# Reading a minibinder interface on an OmpR/PhoB-type domain

The target is an OmpR/PhoB-type domain-containing protein from Chloroflexota, possibly shown as a single domain: MMNEKIAKSPLSLRRSKVFTTSDGEVVIDLKRYRVTVRGEIVRLTPMEFRLLSALVRRAGQVVPHKTLLTEVWGPEYVDKTHYLKLYIRYLRRKIEKDPSKPRYILTKWGVGYYFKP

The starting design is a 68-residue minibinder: GEEEEEEELDEEYEKINALYMEAMKAVRKYKKSGDKAALIKVIKKIYKELPPEYKQDFIKFVAPLLAQ

The site on the target includes a strand bearing Tyr33 and Arg34, a helical stretch with Pro46, Met47 and Arg50, and a patch formed by Trp73, Tyr77 and Tyr83. The binder faces it with helices 1 and 3.

All structures and binding outcomes here are computer predictions, not measurements. Each mutant carries changes to the binder and is compared with the current lead, initially the starting design.

## Helix 3 and the target's tyrosines

What does p.Arg28Lys + p.Pro64Lys do to the starting design?

Prediction: Computed binding goes down, and the mutant has no reliable placement. In the starting design, Arg28 of helix 1 only grazes target Trp73 and Glu76, while Pro64 of helix 3 rests against target Tyr83 and hydrogen-bonds to it through the backbone. A charged lysine may suit that aromatic surface poorly.

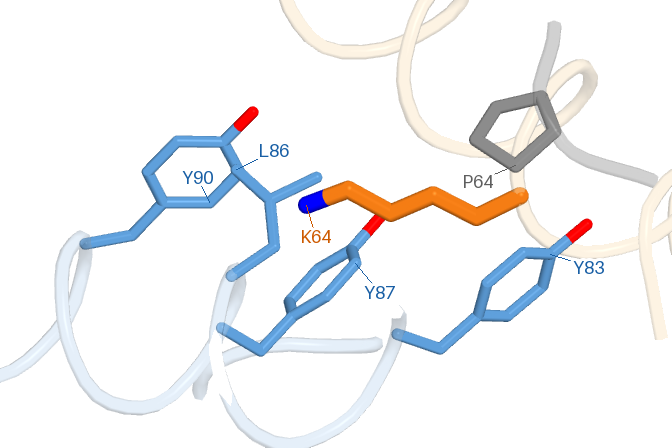
p.Pro64Lys near target Tyr83, Leu86, Tyr87 and Tyr90, overlaid on the earlier pose, with the old side chain gray, the new one orange and target residues blue. Throughout, dashed lines are the polar contacts of just the one model drawn; the description keeps to bonds found in a majority of the models.

How does p.Lys60Leu + p.Leu65Phe, both in helix 3, compare?

Prediction: Computed binding is essentially unchanged, so the starting design stays. Leu60 lies against target Leu86, Tyr87 and Tyr90, where lysine only brushed Tyr90. Position 65 keeps target Tyr77 but trades Tyr83 for Glu76, so gains and losses may cancel.

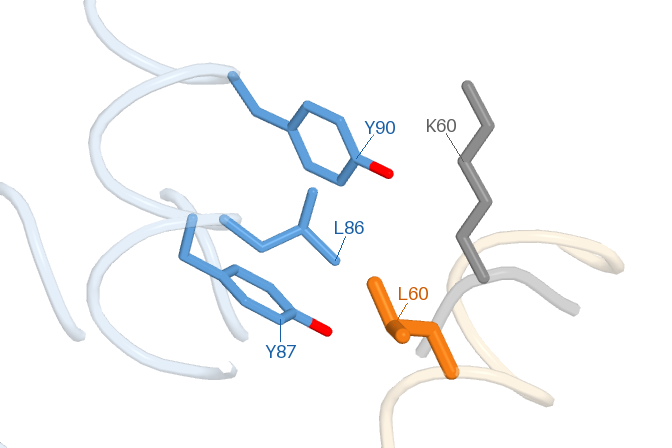
p.Lys60Leu with target Leu86, Tyr87 and Tyr90.

## Helix 1 and the surface around target Pro46

What follows from p.Leu9Tyr + p.Tyr20Trp in helix 1?

Prediction: The pair is expected to help and becomes the current lead. Trp20 keeps the tyrosine's contacts with target Pro46 and Met47 and adds Thr45, plausibly because its larger ring covers more surface. Tyr9 lightly touches target Tyr33 as well as Arg34, which leucine already grazed.

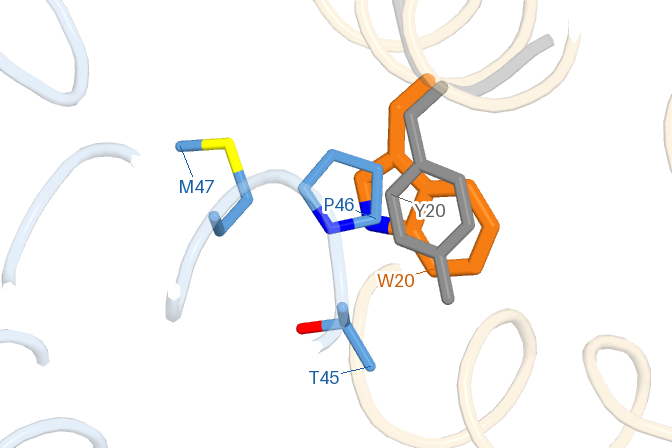
p.Tyr20Trp with target Thr45, Pro46 and Met47.

How does the same helix respond to p.Tyr13Glu + p.Asn17Asp?

Prediction: Computed binding goes down sharply, leaving the pose uncertain. In the current lead, Tyr13 leans on target Tyr33 and hydrogen-bonds to the backbone of Leu44 and Thr45, while Asn17 just reaches target Pro46. Exchanging a packed ring for a charge is a plausible cause.

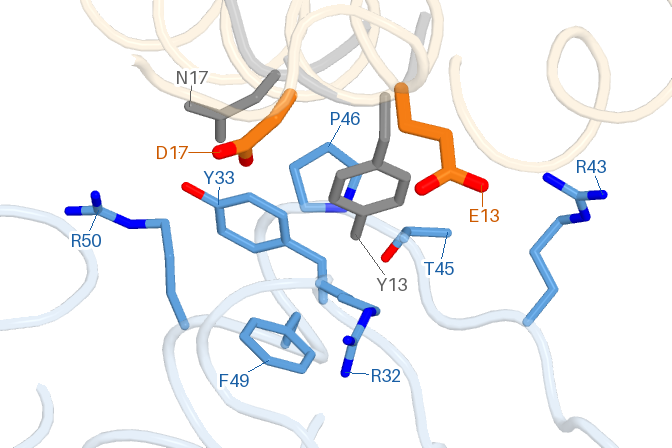
p.Tyr13Glu + p.Asn17Asp overlaid on the earlier pose, near target Tyr33, Thr45, Pro46 and Arg50.

## Contacts from both helices

What is the effect of p.Met21Leu + p.Phe61Met?

Prediction: This is expected to hurt badly, and no dependable pose emerges. Met21 of helix 1 ordinarily lies along target Arg50, and Phe61 of helix 3 against target Met47. Both replacements are hydrophobic, so shape probably matters at one or both positions.

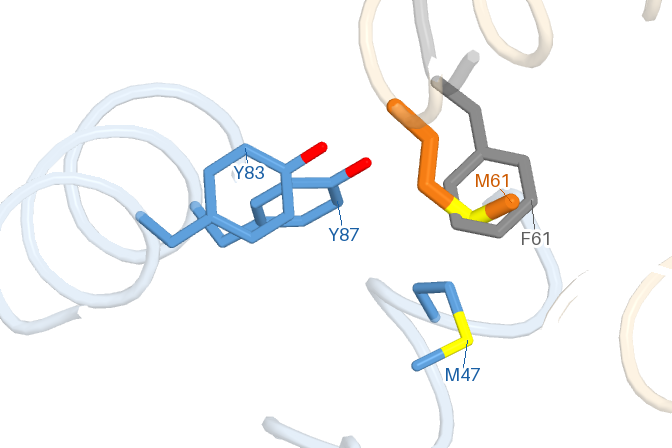
p.Phe61Met with target Met47, Tyr83 and Tyr87.

Where does p.Glu14Asp + p.Val27Ile in helix 1 leave the design?

Prediction: Computed binding holds about level, and the current lead is retained. Before and after, position 14 skims target Tyr33 and position 27 skims target Tyr77. Binder Glu53 picks up contact with target Arg43, without evident benefit.

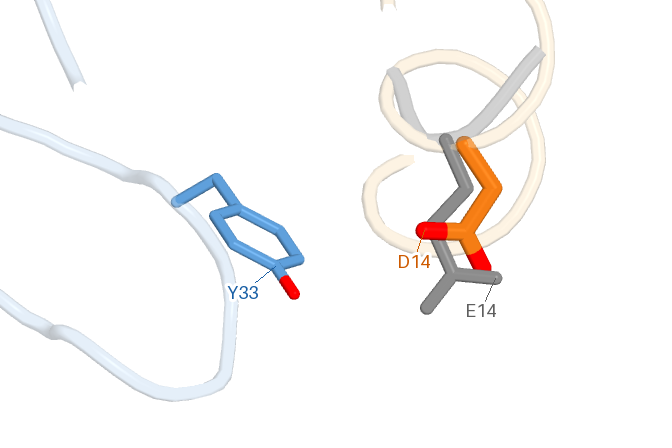
p.Glu14Asp beside target Tyr33, with the old binder overlaid on the new pose.

What happens with p.Lys60Glu + p.Phe61His in helix 3?

Prediction: Computed binding goes down steeply, with no trustworthy docking. Lys60 has little contact with target Tyr90 to lose, although its charge is reversed. The smaller, more polar histidine may be a poor substitute for Phe61 against target Met47.

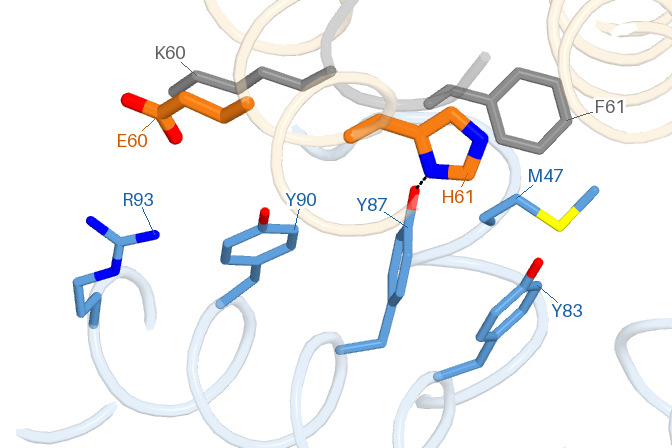
p.Lys60Glu + p.Phe61His with target Met47, Tyr83, Tyr87, Tyr90 and Arg93.

How does p.Asn17Asp + p.Gln68His, in helix 1 and the terminal loop, fare?

Prediction: The pair is expected to hurt greatly, and the binder's position becomes unclear. Asn17 and Gln68 make only glancing contact with target Pro46 and Lys80, respectively, so the contacts do not explain the loss.

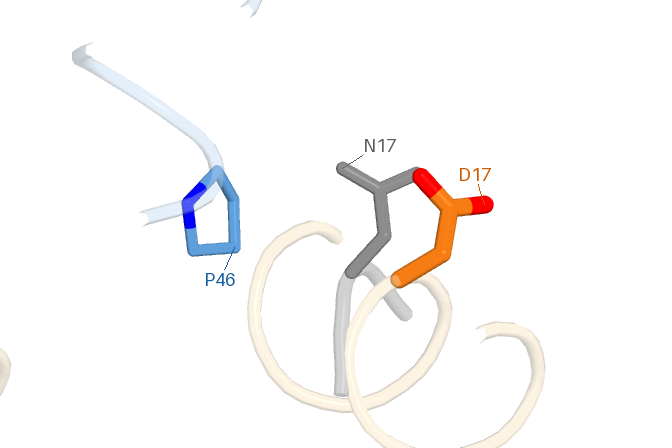
p.Asn17Asp near target Pro46, overlaid on the earlier pose.

## Helix 1 and target Tyr33

What comes of p.Tyr13Phe + p.Met24Leu?

Prediction: Computed binding goes up, making this mutant the current lead. Phe13 gives up the hydrogen bonds to the target backbone but nestles among target Tyr33, Thr45, Pro46 and Phe49, suggesting that the ring matters more than the hydroxyl. Position 24 shifts from target Trp73 to Met47, and binder Glu14 and Asn17 settle against target Tyr33 and Pro46, respectively. Either change could be responsible.

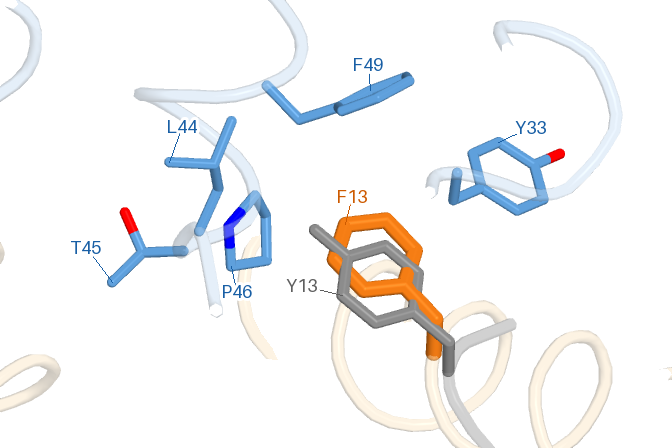
p.Tyr13Phe with target Tyr33, Leu44, Thr45, Pro46 and Phe49.

What does p.Tyr9Leu + p.Trp20Phe do in this background?

Prediction: Computed binding goes down by a wide margin. Tyr9 in the current lead hydrogen-bonds to the backbone of target Tyr33, whereas leucine finds no lasting partner. Phe20 retains target Pro46 but loses Thr45 and Met47. Both losses probably contribute.

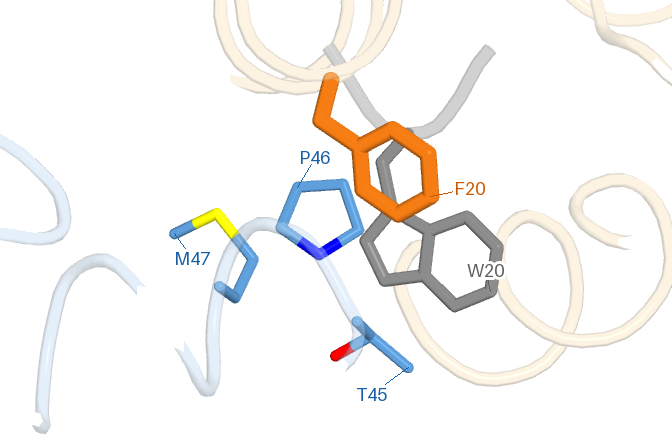
p.Trp20Phe with target Thr45, Pro46 and Met47.

## Packing along the two helices

How does helix 3 take p.Pro64Ala + p.Leu65Arg?

Prediction: A large drop in computed binding results, and the pose is unresolved. Pro64 and Leu65 both sit against target Tyr83, with Leu65 also meeting Tyr77. Alanine offers less surface and arginine brings a charge, which may undo this nonpolar packing.

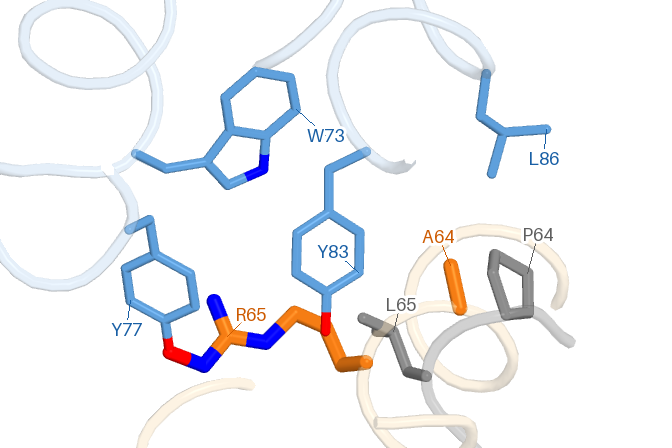
p.Pro64Ala + p.Leu65Arg with target Trp73, Tyr77, Tyr83 and Leu86.

What about p.Tyr9Gly + p.Phe13Val in helix 1?

Prediction: These changes are expected to hurt severely, with no convincing arrangement of the complex. They remove both the side chain that hydrogen-bonds to target Tyr33 and the ring between target Tyr33 and Phe49. Valine is probably too short to compensate, and glycine may loosen the helix.

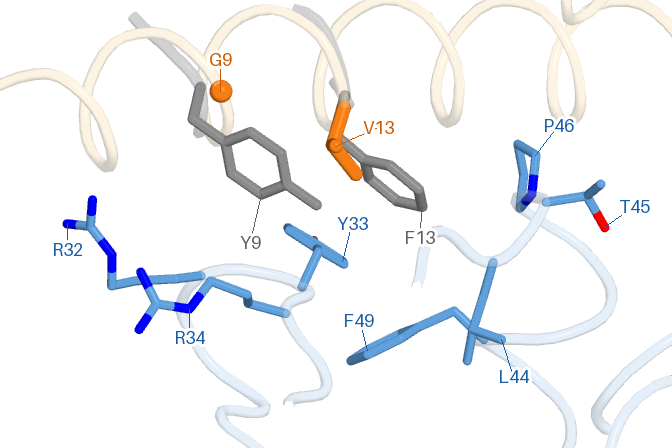
p.Tyr9Gly + p.Phe13Val with target Arg32, Tyr33, Arg34, Pro46 and Phe49.

What results from p.Asp57Asn + p.Phe61Tyr in helix 3?

Prediction: Computed binding goes far down, and placement is again doubtful. Asp57 touches target Thr45 and forms a salt bridge with Arg43, which neutral asparagine cannot reproduce. Tyrosine adds a hydroxyl to the ring that meets target Met47. Every replacement of Phe61 has accompanied a large loss, though always alongside another change.

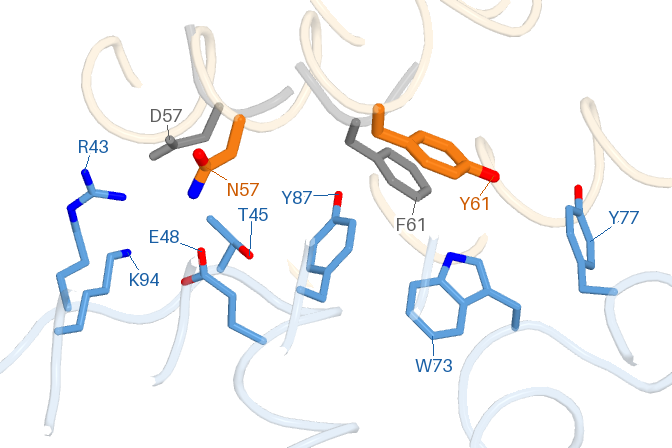
p.Asp57Asn + p.Phe61Tyr overlaid on the earlier pose, near target Arg43, Thr45, Trp73, Tyr77 and Tyr87.

How does p.Asn17Asp + p.Pro64Leu, one change in each helix, perform?

Prediction: Computed binding goes up markedly, and this becomes the current lead. Asp17 stays on target Pro46 and gains a salt bridge to Arg50. Leu64 preserves the packing and backbone hydrogen bond with target Tyr83 and also reaches Leu86, although binder Glu6 loses its salt bridge to target Arg34. Asp17 appeared in two poorly scoring mutants, so its value may depend on the accompanying residues.

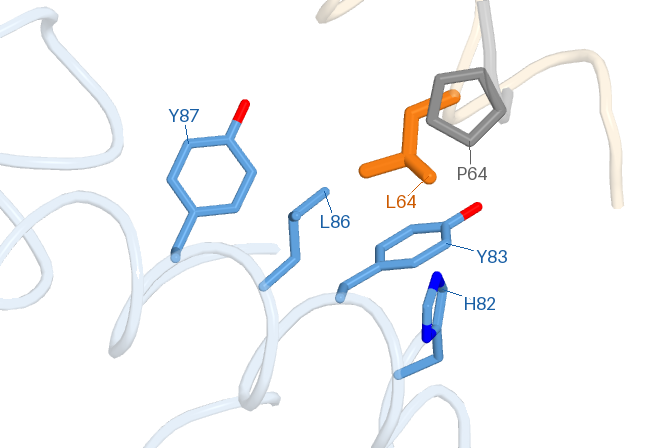
p.Pro64Leu with target His82, Tyr83, Leu86 and Tyr87.

## Helix 1, from target Arg32 to Tyr77

What is the outcome of p.Trp20Tyr + p.Lys41Glu, in helices 1 and 2?

Prediction: The pair is expected to hurt considerably. Tyr20 keeps target Pro46 and Met47 but loses Thr45, while binder Leu24 and Leu65 lose target Tyr77 and Tyr83, respectively. Position 41 has no persistent target contact in either form, making the smaller ring the likelier cause, though an indirect charge effect remains possible.

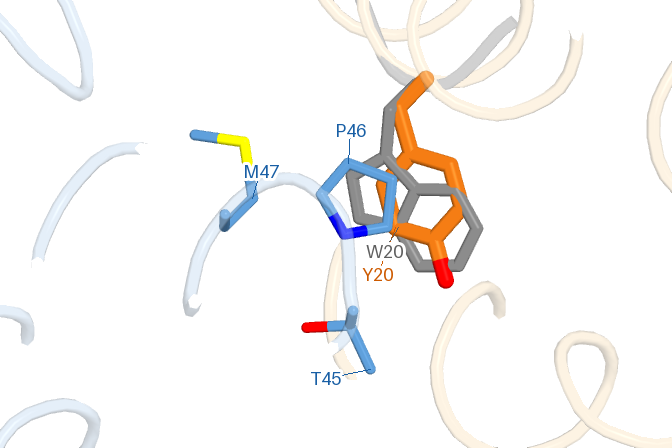
p.Trp20Tyr with target Thr45, Pro46 and Met47.

Does p.Glu8Leu + p.Asp17Glu shift the balance?

Prediction: Computed binding goes down. Glu17 retains both the contact with target Pro46 and the salt bridge to Arg50, and Leu8 loses only a faint touch on target Lys31 and Arg32. The contacts offer no clear explanation.

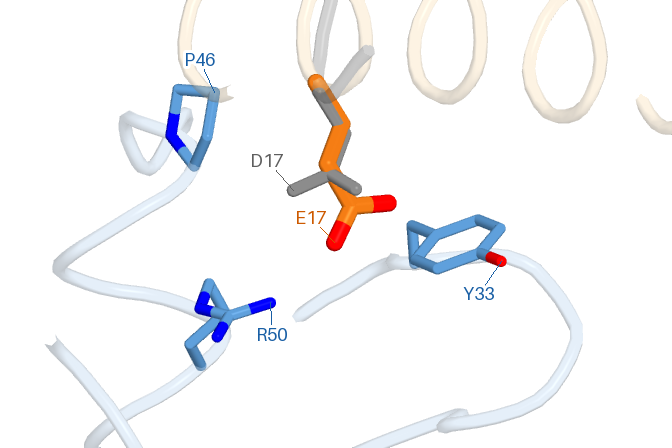
p.Asp17Glu with target Tyr33, Pro46 and Arg50.

What does p.Asp10Val + p.Arg28Ile bring?

Prediction: The changes are expected to help, and the mutant takes over as the current lead. Val10 adds target Tyr33 to the existing contact with Arg32. Ile28 forfeits arginine's salt bridge to target Glu76 but packs against Glu76 and Tyr77. Binder Glu6 regains its salt bridge to target Arg34, while binder Phe13 loses target Thr45 and Pro46. Nonpolar packing beside the two tyrosines may outweigh the losses.

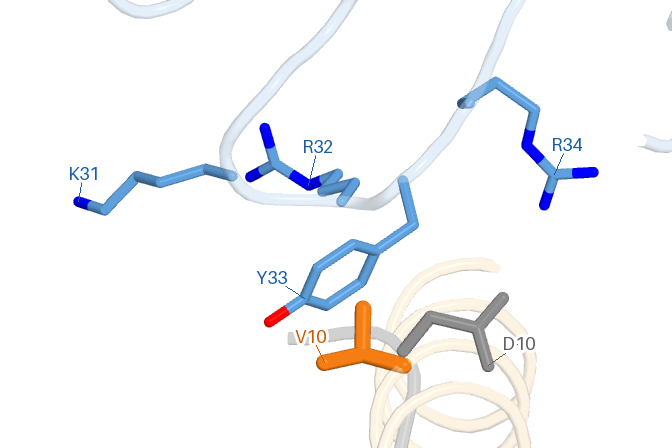
p.Asp10Val with target Lys31, Arg32, Tyr33 and Arg34.

## The interface as a whole

The best design carries p.Leu9Tyr + p.Asp10Val + p.Tyr13Phe + p.Asn17Asp + p.Tyr20Trp + p.Met24Leu + p.Arg28Ile + p.Pro64Leu. Its interface is modelled with confidence, and its computed binding is far above that of the starting design.

Its sequence is: GEEEEEEEYVEEFEKIDALWMEALKAVIKYKKSGDKAALIKVIKKIYKELPPEYKQDFIKFVALLLAQ

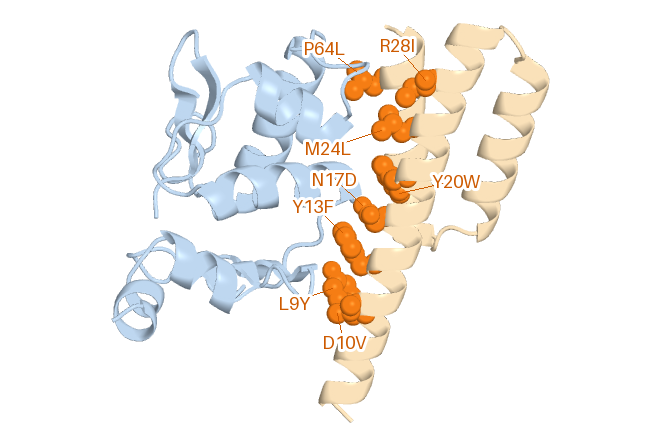
The final complex, with the target pale blue, the binder pale orange and side chains that differ from the start as orange spheres.

Because changes come in pairs, individual preferences are inferences. On binder helix 1, the predictions favor Tyr9, Val10 and Phe13 around target Tyr33, and the large ring of Trp20 across target Thr45, Pro46 and Met47. Nonpolar Leu24 and Ile28 cover the patch around target Tyr77. On helix 3, they favor keeping Phe61 against target Met47, with Leu64 and Leu65 around target Tyr83.

Acidic binder residues pair with target arginines: Glu6 with Arg34, Asp57 with Arg43 and, in the right context, Asp17 with Arg50. The predictions argue against shrinking the rings at binder positions 9, 13 and 20, replacing Phe61, or putting charges at 13, 64 or 65.